User: The target is a thioredoxin family protein from Sulfuricurvum sp.

Target sequence: MKKIILLALLTATLIGADITWQETFAHAQAKAKKESKPMLVIITTEQCRWCRKFEATTLSDDEIISKINTQFVPLHVTRDKSVYPKTLSAKMVPMSYFLDESGKVLYSMPGYWPVDDYQSILDDALRKAKK

Starting minibinder: DEEFEDEDEEFFDRLFREMARLYRETGGNREALKRRFRMMFGEDEEDEEIVEESFEKFLELFERRIRRRQ

In silico complex, binder last:
Amino acid sequence: MKKIILLALLTATLIGADITWQETFAHAQAKAKKESKPMLVIITTEQCRWCRKFEATTLSDDEIISKINTQFVPLHVTRDKSVYPKTLSAKMVPMSYFLDESGKVLYSMPGYWPVDDYQSILDDALRKAKK
Amino acid sequence: DEEFEDEDEEFFDRLFREMARLYRETGGNREALKRRFRMMFGEDEEDEEIVEESFEKFLELFERRIRRRQ
């Protein structure tokens, strides 16, 4: 029997169910340092049509979820409500910030992007995280 | 006023249309497009290296979206 295959399927299904958002910026940064992974900080507001579309389409794609959960430490914050570094400016939302494990911004991308474009954005962030 | 929240949702869409217009008018002049893009980060708060990196990726994706439009 192929127990290894069964375990792999269960793991993939669990990871692909939803993005595993960290609770605070401090928790995200600590995890990022421990696992040597870049952070992804997504900034939204409560009344943001494009944010809701981003969440319902791109951020709900199984491949996007898997890449975010395995290659990044993800954090979602609400502008003007959540506690996070003031240096992460978000004149427009949704806003994606990519930080290294020390909290230095590697790059950022404003706006809603469909799956294929966001895949490319995530890949670029991973390349920039290499020193 | 109450459009401030609507402005957040419409701002990116409006920026995209303005960038498309500017792209056509300037023949894709990179510095003109970057100047407009930079305004999204606030004029006085941005690390120039970060703006440059973000703009390079934005321009790549922006040009792909223009080509996909009929």

Model: All structures and outcomes here come from comparing computed models, and none is measured.

User: What does Phe12Trp + Glu45Ile do to the binder?

Model: Predicted binding is improved, and this design becomes the reference, the best so far. In the binder's first helix, Phe12 lies against the target's Met92 and Gly111, whereas the larger Trp12 reaches the target's Trp113. Loop residue 45 makes no lasting contact in either form. Aromatic packing is a plausible source of the gain, though the edits are not separated here.

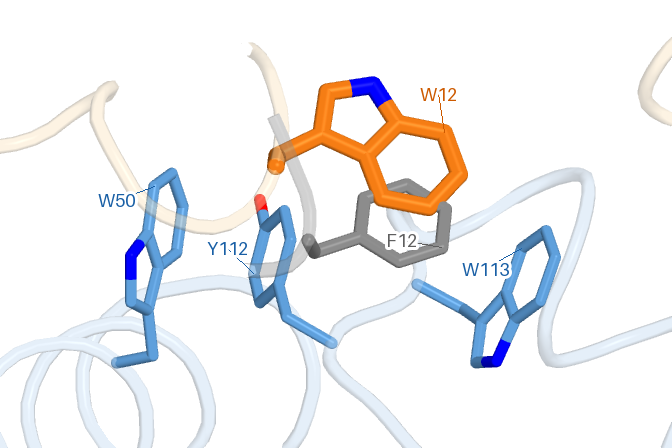
Phe12Trp near the target's Trp50, Tyr112 and Trp113, with the old binder laid onto the new pose, the old side chain gray, the new one orange and target residues blue. Here and below, any dashes link polar atoms that lie close in one sampled model; the discussion ignores those that don't recur across predictions.

User: And Glu53Asp?

Model: It scores above the reference and is kept. Both acids, in the binder's third helix, rest against the target's Tyr107 and Lys128, but Asp53 adds a salt bridge to that lysine. The shorter side chain may position its charge better.

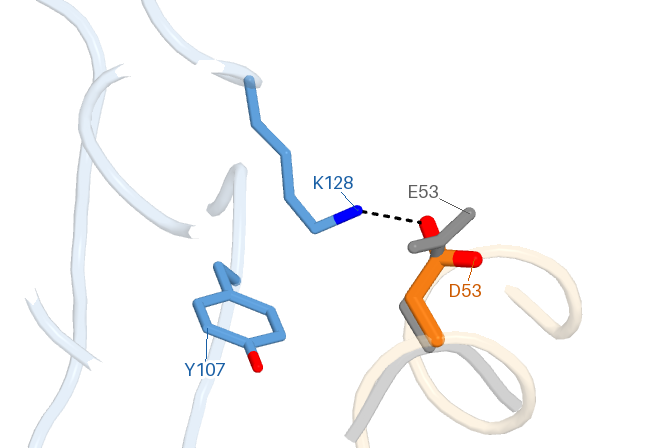
Glu53Asp with the target's Tyr107 and Lys128.

User: What about Phe16Met + Glu18Gln + Ile50Leu?

Model: Predicted binding improves, so all three carry forward. The binder's Leu50, in the third helix, keeps the target's Val105 and Tyr107 but lets go of Leu106. Met16 and Gln18 have no stable contacts. Nearby, binder Phe11 gains the target's Lys91 and binder Trp12 gains Tyr112, so the benefit may be indirect.

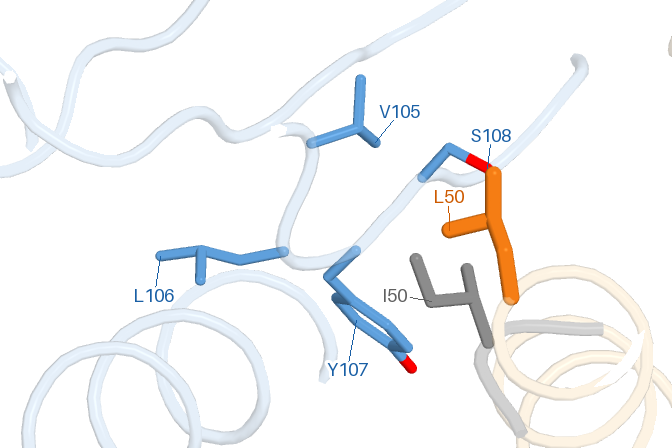
Ile50Leu beside the target's strand from Val105 to Ser108.

User: How does Asp44Ile fare?

Model: It scores below the reference and is dropped. Neither residue, at the end of the binder's second helix, holds a contact with the target. Binder Phe41 even gains packing against the target's Met95, so the contacts do not explain the decline.

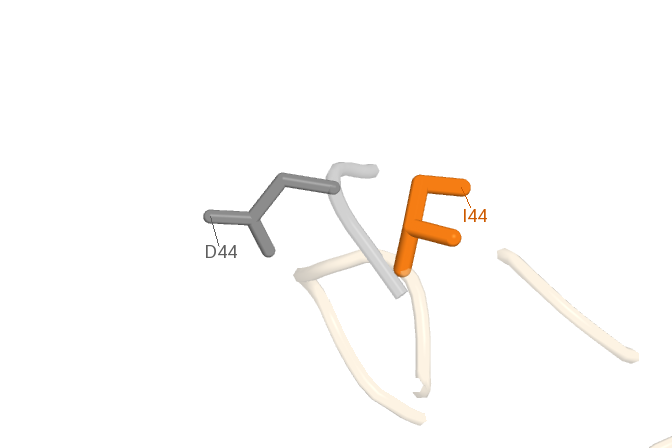
Asp44Ile, with no target residue close enough to be drawn.

User: Next is Phe11Tyr + Trp12Met.

Model: Predicted binding is reduced, and the reference stands. By now the binder's Trp12 spans the target's Trp50, Met92 and the stretch from Pro110 to Trp113; Met12 retains only Trp113. Binder Tyr11 trades the target's Lys91 for Trp50. Losing the broad ring probably hurts, although the tyrosine may contribute.

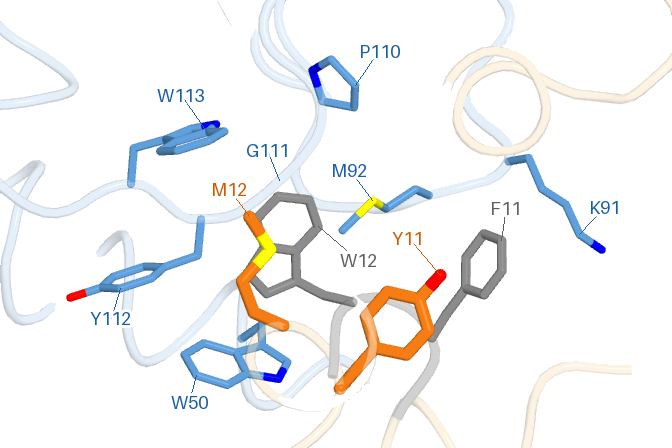
Trp12Met and Phe11Tyr with the target's Trp50, Lys91, Met92 and Pro110 to Trp113.

User: What about Trp12Phe alone?

Model: This design scores below the reference, so tryptophan stays. The binder's Phe12 still meets the target's Trp50, Met92 and Gly111, but misses Pro110, Tyr112 and Trp113. As the only edit, it suggests that being aromatic is not enough: the patch suits the larger double ring.

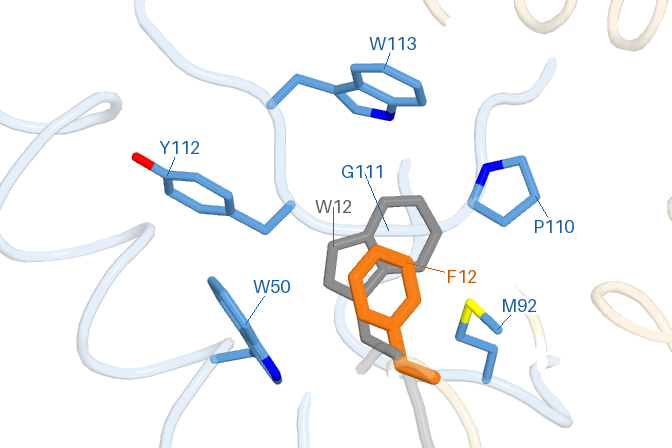
Trp12Phe with the target's Trp50, Met92 and Pro110 to Trp113.

User: And Glu9Asp + Phe58Ile?

Model: Predicted binding is greatly reduced, and the pair is discarded. The binder's loop residue Glu9 has a salt bridge to the target's Arg49 and a backbone hydrogen bond to Trp50; Asp9 loses both. In the third helix, binder Ile58 keeps the target's Trp113 and adds Met109. The whole pose shifts, making blame hard to assign.

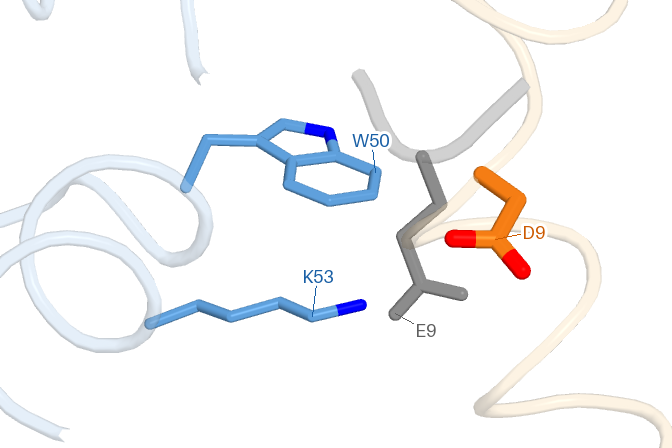
Glu9Asp near the target's Trp50 and Lys53, with the old binder laid onto the new pose.

User: What happens with Phe11Gln + Leu50Ile + Arg65Met?

Model: Predicted binding is essentially unchanged, and the reference stays. The binder's Gln11 only grazes the target's Lys91 and Met92, its Ile50 swaps the target's Tyr107 for Leu106, and its Met65 loses the arginine's packing on target Trp113. These contacts seem dispensable, unless a new hydrogen bond from binder Asp13 to target Trp50 compensates.

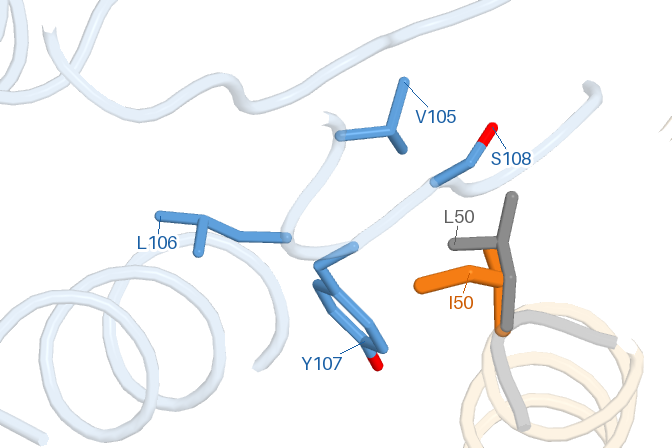
Leu50Ile beside the target's Val105 to Ser108.

User: And Glu9Asp + Phe11Met + Arg65Met?

Model: It scores about level with the reference and is not adopted. The binder's Met11 holds the target's Met92, while its Met65 sits free. Binder Asp9 again loses the salt bridge to target Arg49, this time without a net cost. That points toward Phe58Ile, or the combination, in the earlier steep drop.

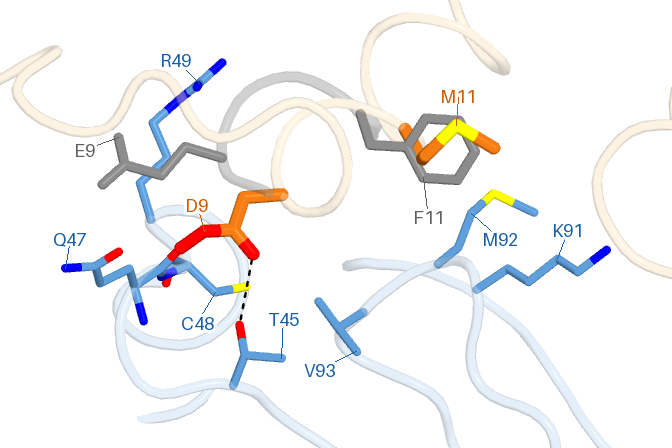
Glu9Asp and Phe11Met with target residues including Cys48, Arg49, Lys91 and Met92.

User: How about Glu9Asp + Gly42Ala + Lys57Asn?

Model: The design scores far below the reference and is set aside. In the binder's third helix, Lys57 packs against the target's Met109 and Ile121, hydrogen-bonds to Ser120 and forms a salt bridge with Asp124. Short, neutral Asn57 exchanges all this for the target's Tyr107. Binder residue 42 skims the target either way and Asp9 has been tolerated once, so losing the lysine is the likeliest cause.

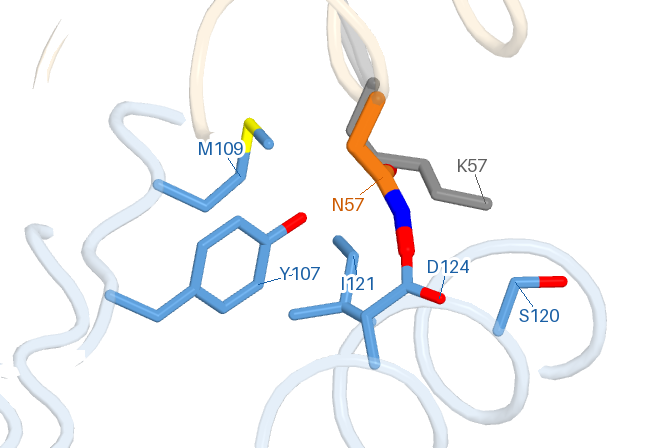
Lys57Asn with the target's Tyr107, Met109, Ser120, Ile121 and Asp124.

User: What does Trp12Glu + Ser54Ala give?

Model: Predicted binding is sharply reduced, and neither edit is kept. No reliable pose emerges, so the new contacts are unknown. A charge replaces the binder's tryptophan on a largely hydrophobic patch, and alanine removes the hydroxyl with which binder Ser54 bonds to the backbone of target Ser108. Either could matter.

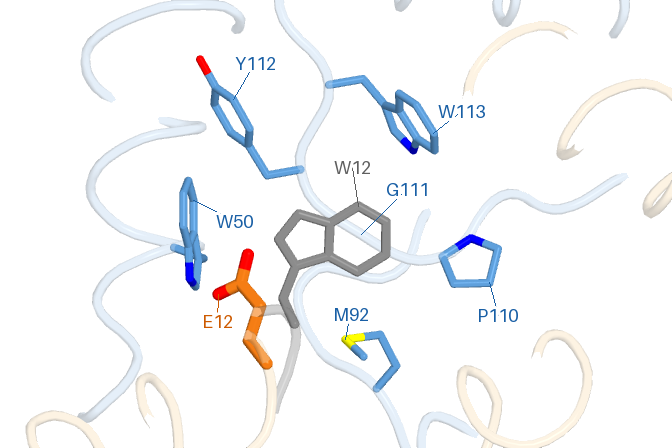
Trp12Glu laid onto the earlier pose, with the target's Trp50, Met92 and Pro110 to Trp113.

User: Next, Phe11Met + Phe41Ile?

Model: This one scores above the reference and replaces it. In the binder's second helix, Phe41 offers a backbone hydrogen bond to the target's Ser89, whereas Ile41 packs against Ser108 and Pro110. Binder Met11 keeps the target's Met92 but releases Lys91. The compact, branched isoleucine may fit this surface better, though neither edit is isolated.

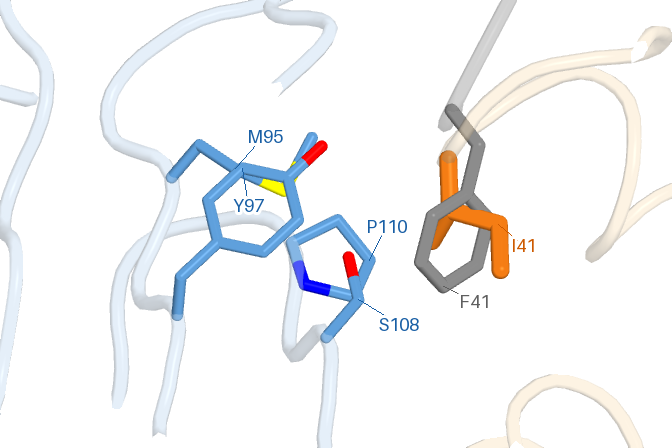
Phe41Ile with the target's Met95, Tyr97, Ser108 and Pro110.

User: And Asp53Leu + Phe58His?

Model: Predicted binding falls steeply, so the reference holds. The binder's Leu53 still touches the target's Tyr107 and Lys128 but cannot form the salt bridge. Binder His58 stays against target Trp113 with a smaller, more polar ring. Both edits keep their neighbors while changing the chemistry, and both may be costly.

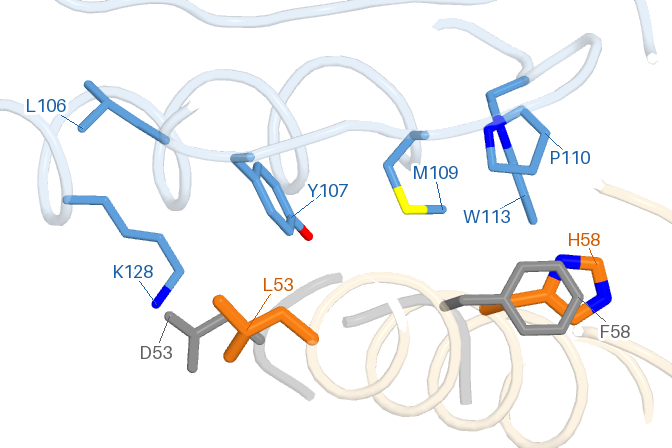
Asp53Leu and Phe58His with target residues including Tyr107, Trp113 and Lys128.

User: What about Asp8Ser + Met16Pro + Ser54Ile?

Model: It scores far below the reference and is rejected. The binder's Ser8 loses the aspartate's salt bridge to target Arg79. Binder Ile54 packs on the target's Tyr107 and Ser108 but gives up the hydrogen bond. Proline may also distort the binder's first helix, where Trp12, Asp13 and Leu15 all lose contacts. The causes cannot be separated.

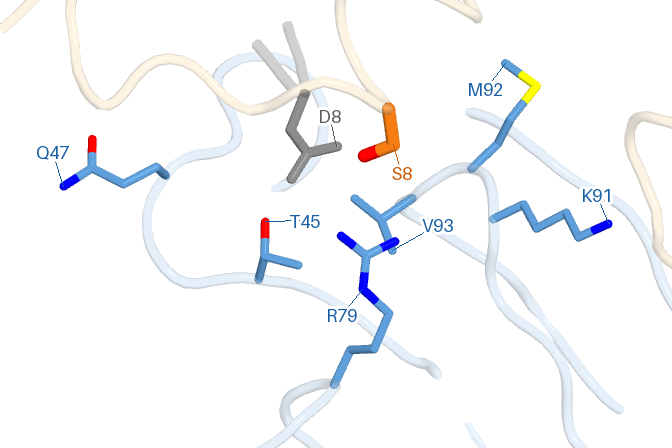
Asp8Ser with target residues including Arg79, Met92 and Val93.

User: How does Met11Tyr + Met40Phe + Leu50Val do?

Model: Predicted binding is reduced, and these edits are left behind. The binder's Tyr11 adds the target's Lys91, its Phe40 moves from the target's Pro110 to Met92, and its Val50 trades the target's Tyr107 for Leu106. Binder Ile41 and Asp53 also lose packing. The bulkier rings may unsettle the fit around target Met92.

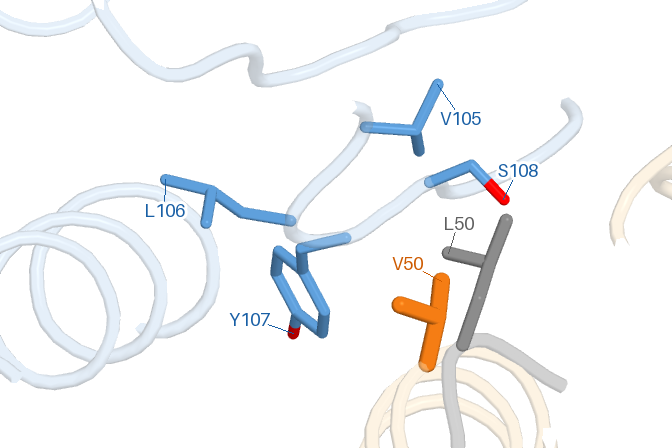
Leu50Val beside the target's Val105 to Ser108.

User: And Phe37Tyr + Asp44Ile + Glu46Lys?

Model: Predicted binding is improved, making this the reference. The binder's Ile44 now packs against the target's Ser89, Lys91, Met92 and Met95. Binder Tyr37 loosens its contact with target Pro110, and binder Lys46 has no steady partner. Asp44Ile scored lower on its own earlier, when it reached nothing, so its value seems to depend on its surroundings, which now include binder Ile41 and both accompanying edits.

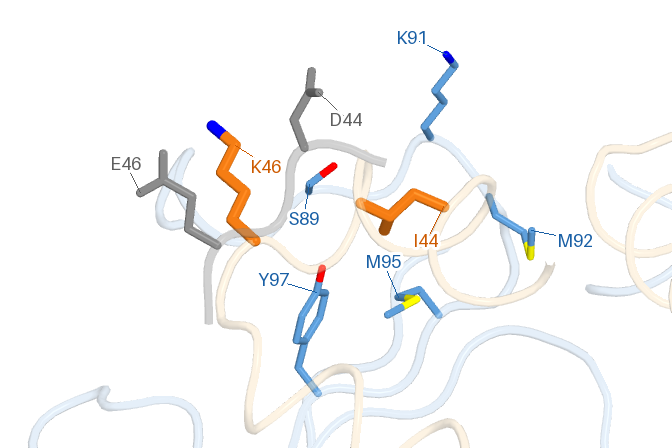
Asp44Ile and Glu46Lys near the target's Ser89, Lys91, Met92, Met95 and Tyr97, with the old binder laid onto the new pose.

User: What comes of Ile45Ala + Lys57Gln?

Model: The design scores far below the reference and is not kept. The binder's Ile45 now lies against the target's Met95, a contact alanine loses. Binder Gln57 preserves the packing on the target's Met109 and Ile121 but has no salt bridge to Asp124. Together with the asparagine result, this suggests the positive charge matters, though both came with other edits.

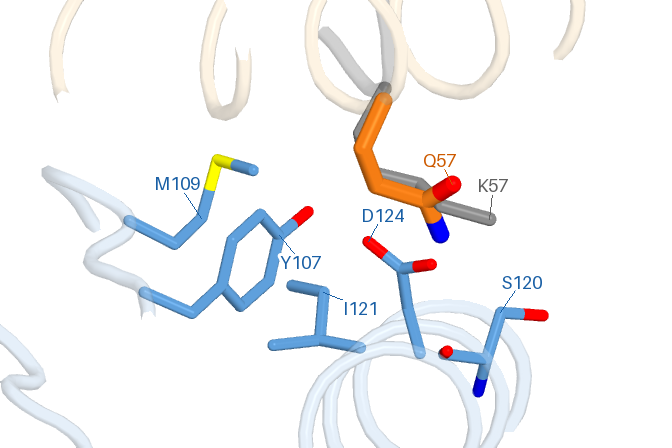
Lys57Gln with the target's Tyr107, Met109, Ser120, Ile121 and Asp124.

User: And Leu22Asn + Glu43Asp?

Model: Predicted binding is about the same, so the reference remains. Binder residue 22 has no regular contact in either form. The binder's shorter Asp43 loses the glutamate's salt bridge to target Lys91, which apparently contributes little.

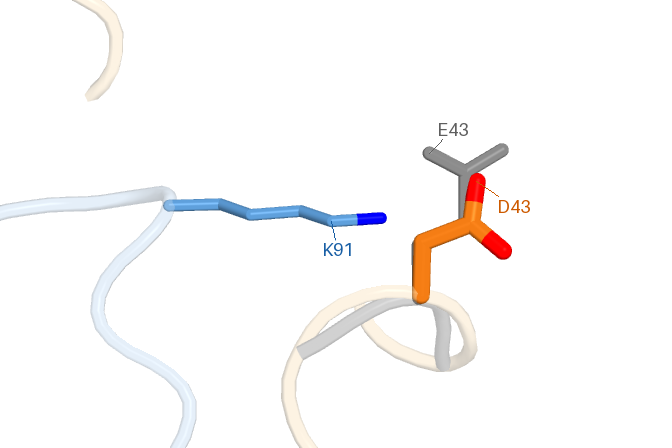
Glu43Asp with the target's Lys91.

User: Which design is best overall, and what does this target want?

Model: The best is the one that adds Phe37Tyr + Asp44Ile + Glu46Lys to the edits already kept. It scores far above the starting binder, with a confidently predicted interface.

Final sequence: DEEFEDEDEEMWDRLMRQMARLYRETGGNREALKRRYRMMIGEIIKDEELVEDSFEKFLELFERRIRRRQ

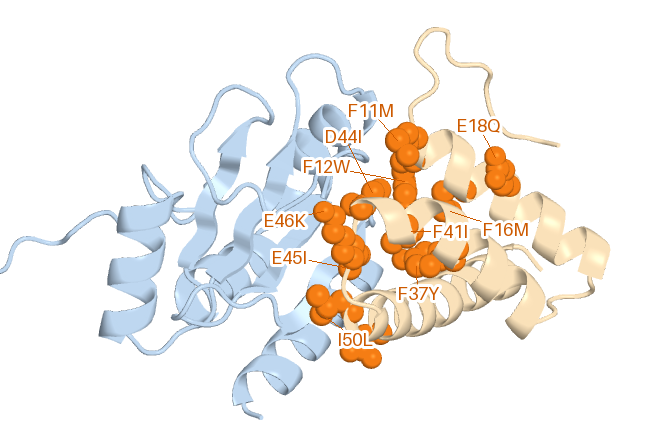
The whole final complex, with the target pale blue, the binder pale orange and side chains that differ from the start as orange spheres.

The predictions favor tryptophan at binder position 12, covering the target's Trp50, Met92 and Pro110 to Trp113. They also favor aliphatic side chains around the target's Met92 and Met95, supplied by binder Met11, Ile41, Ile44 and Ile45, though that evidence comes from combined edits.

Along the binder's third helix, they favor matched charges: Asp53 for the target's Lys128, and Lys57 for its Asp124, with the lysine's long chain resting on target Met109 and Ile121. Binder Phe58 and Leu61 add hydrophobic cover on target Trp113. Binder positions 9, 11, 43 and 65 appear more forgiving.

The predictions argue against a smaller residue at binder position 12. Less certainly, because other edits came along, they disfavor neutral residues at 53 or 57, replacing Ser54 or Phe58, tyrosine at 11, and proline within the first helix.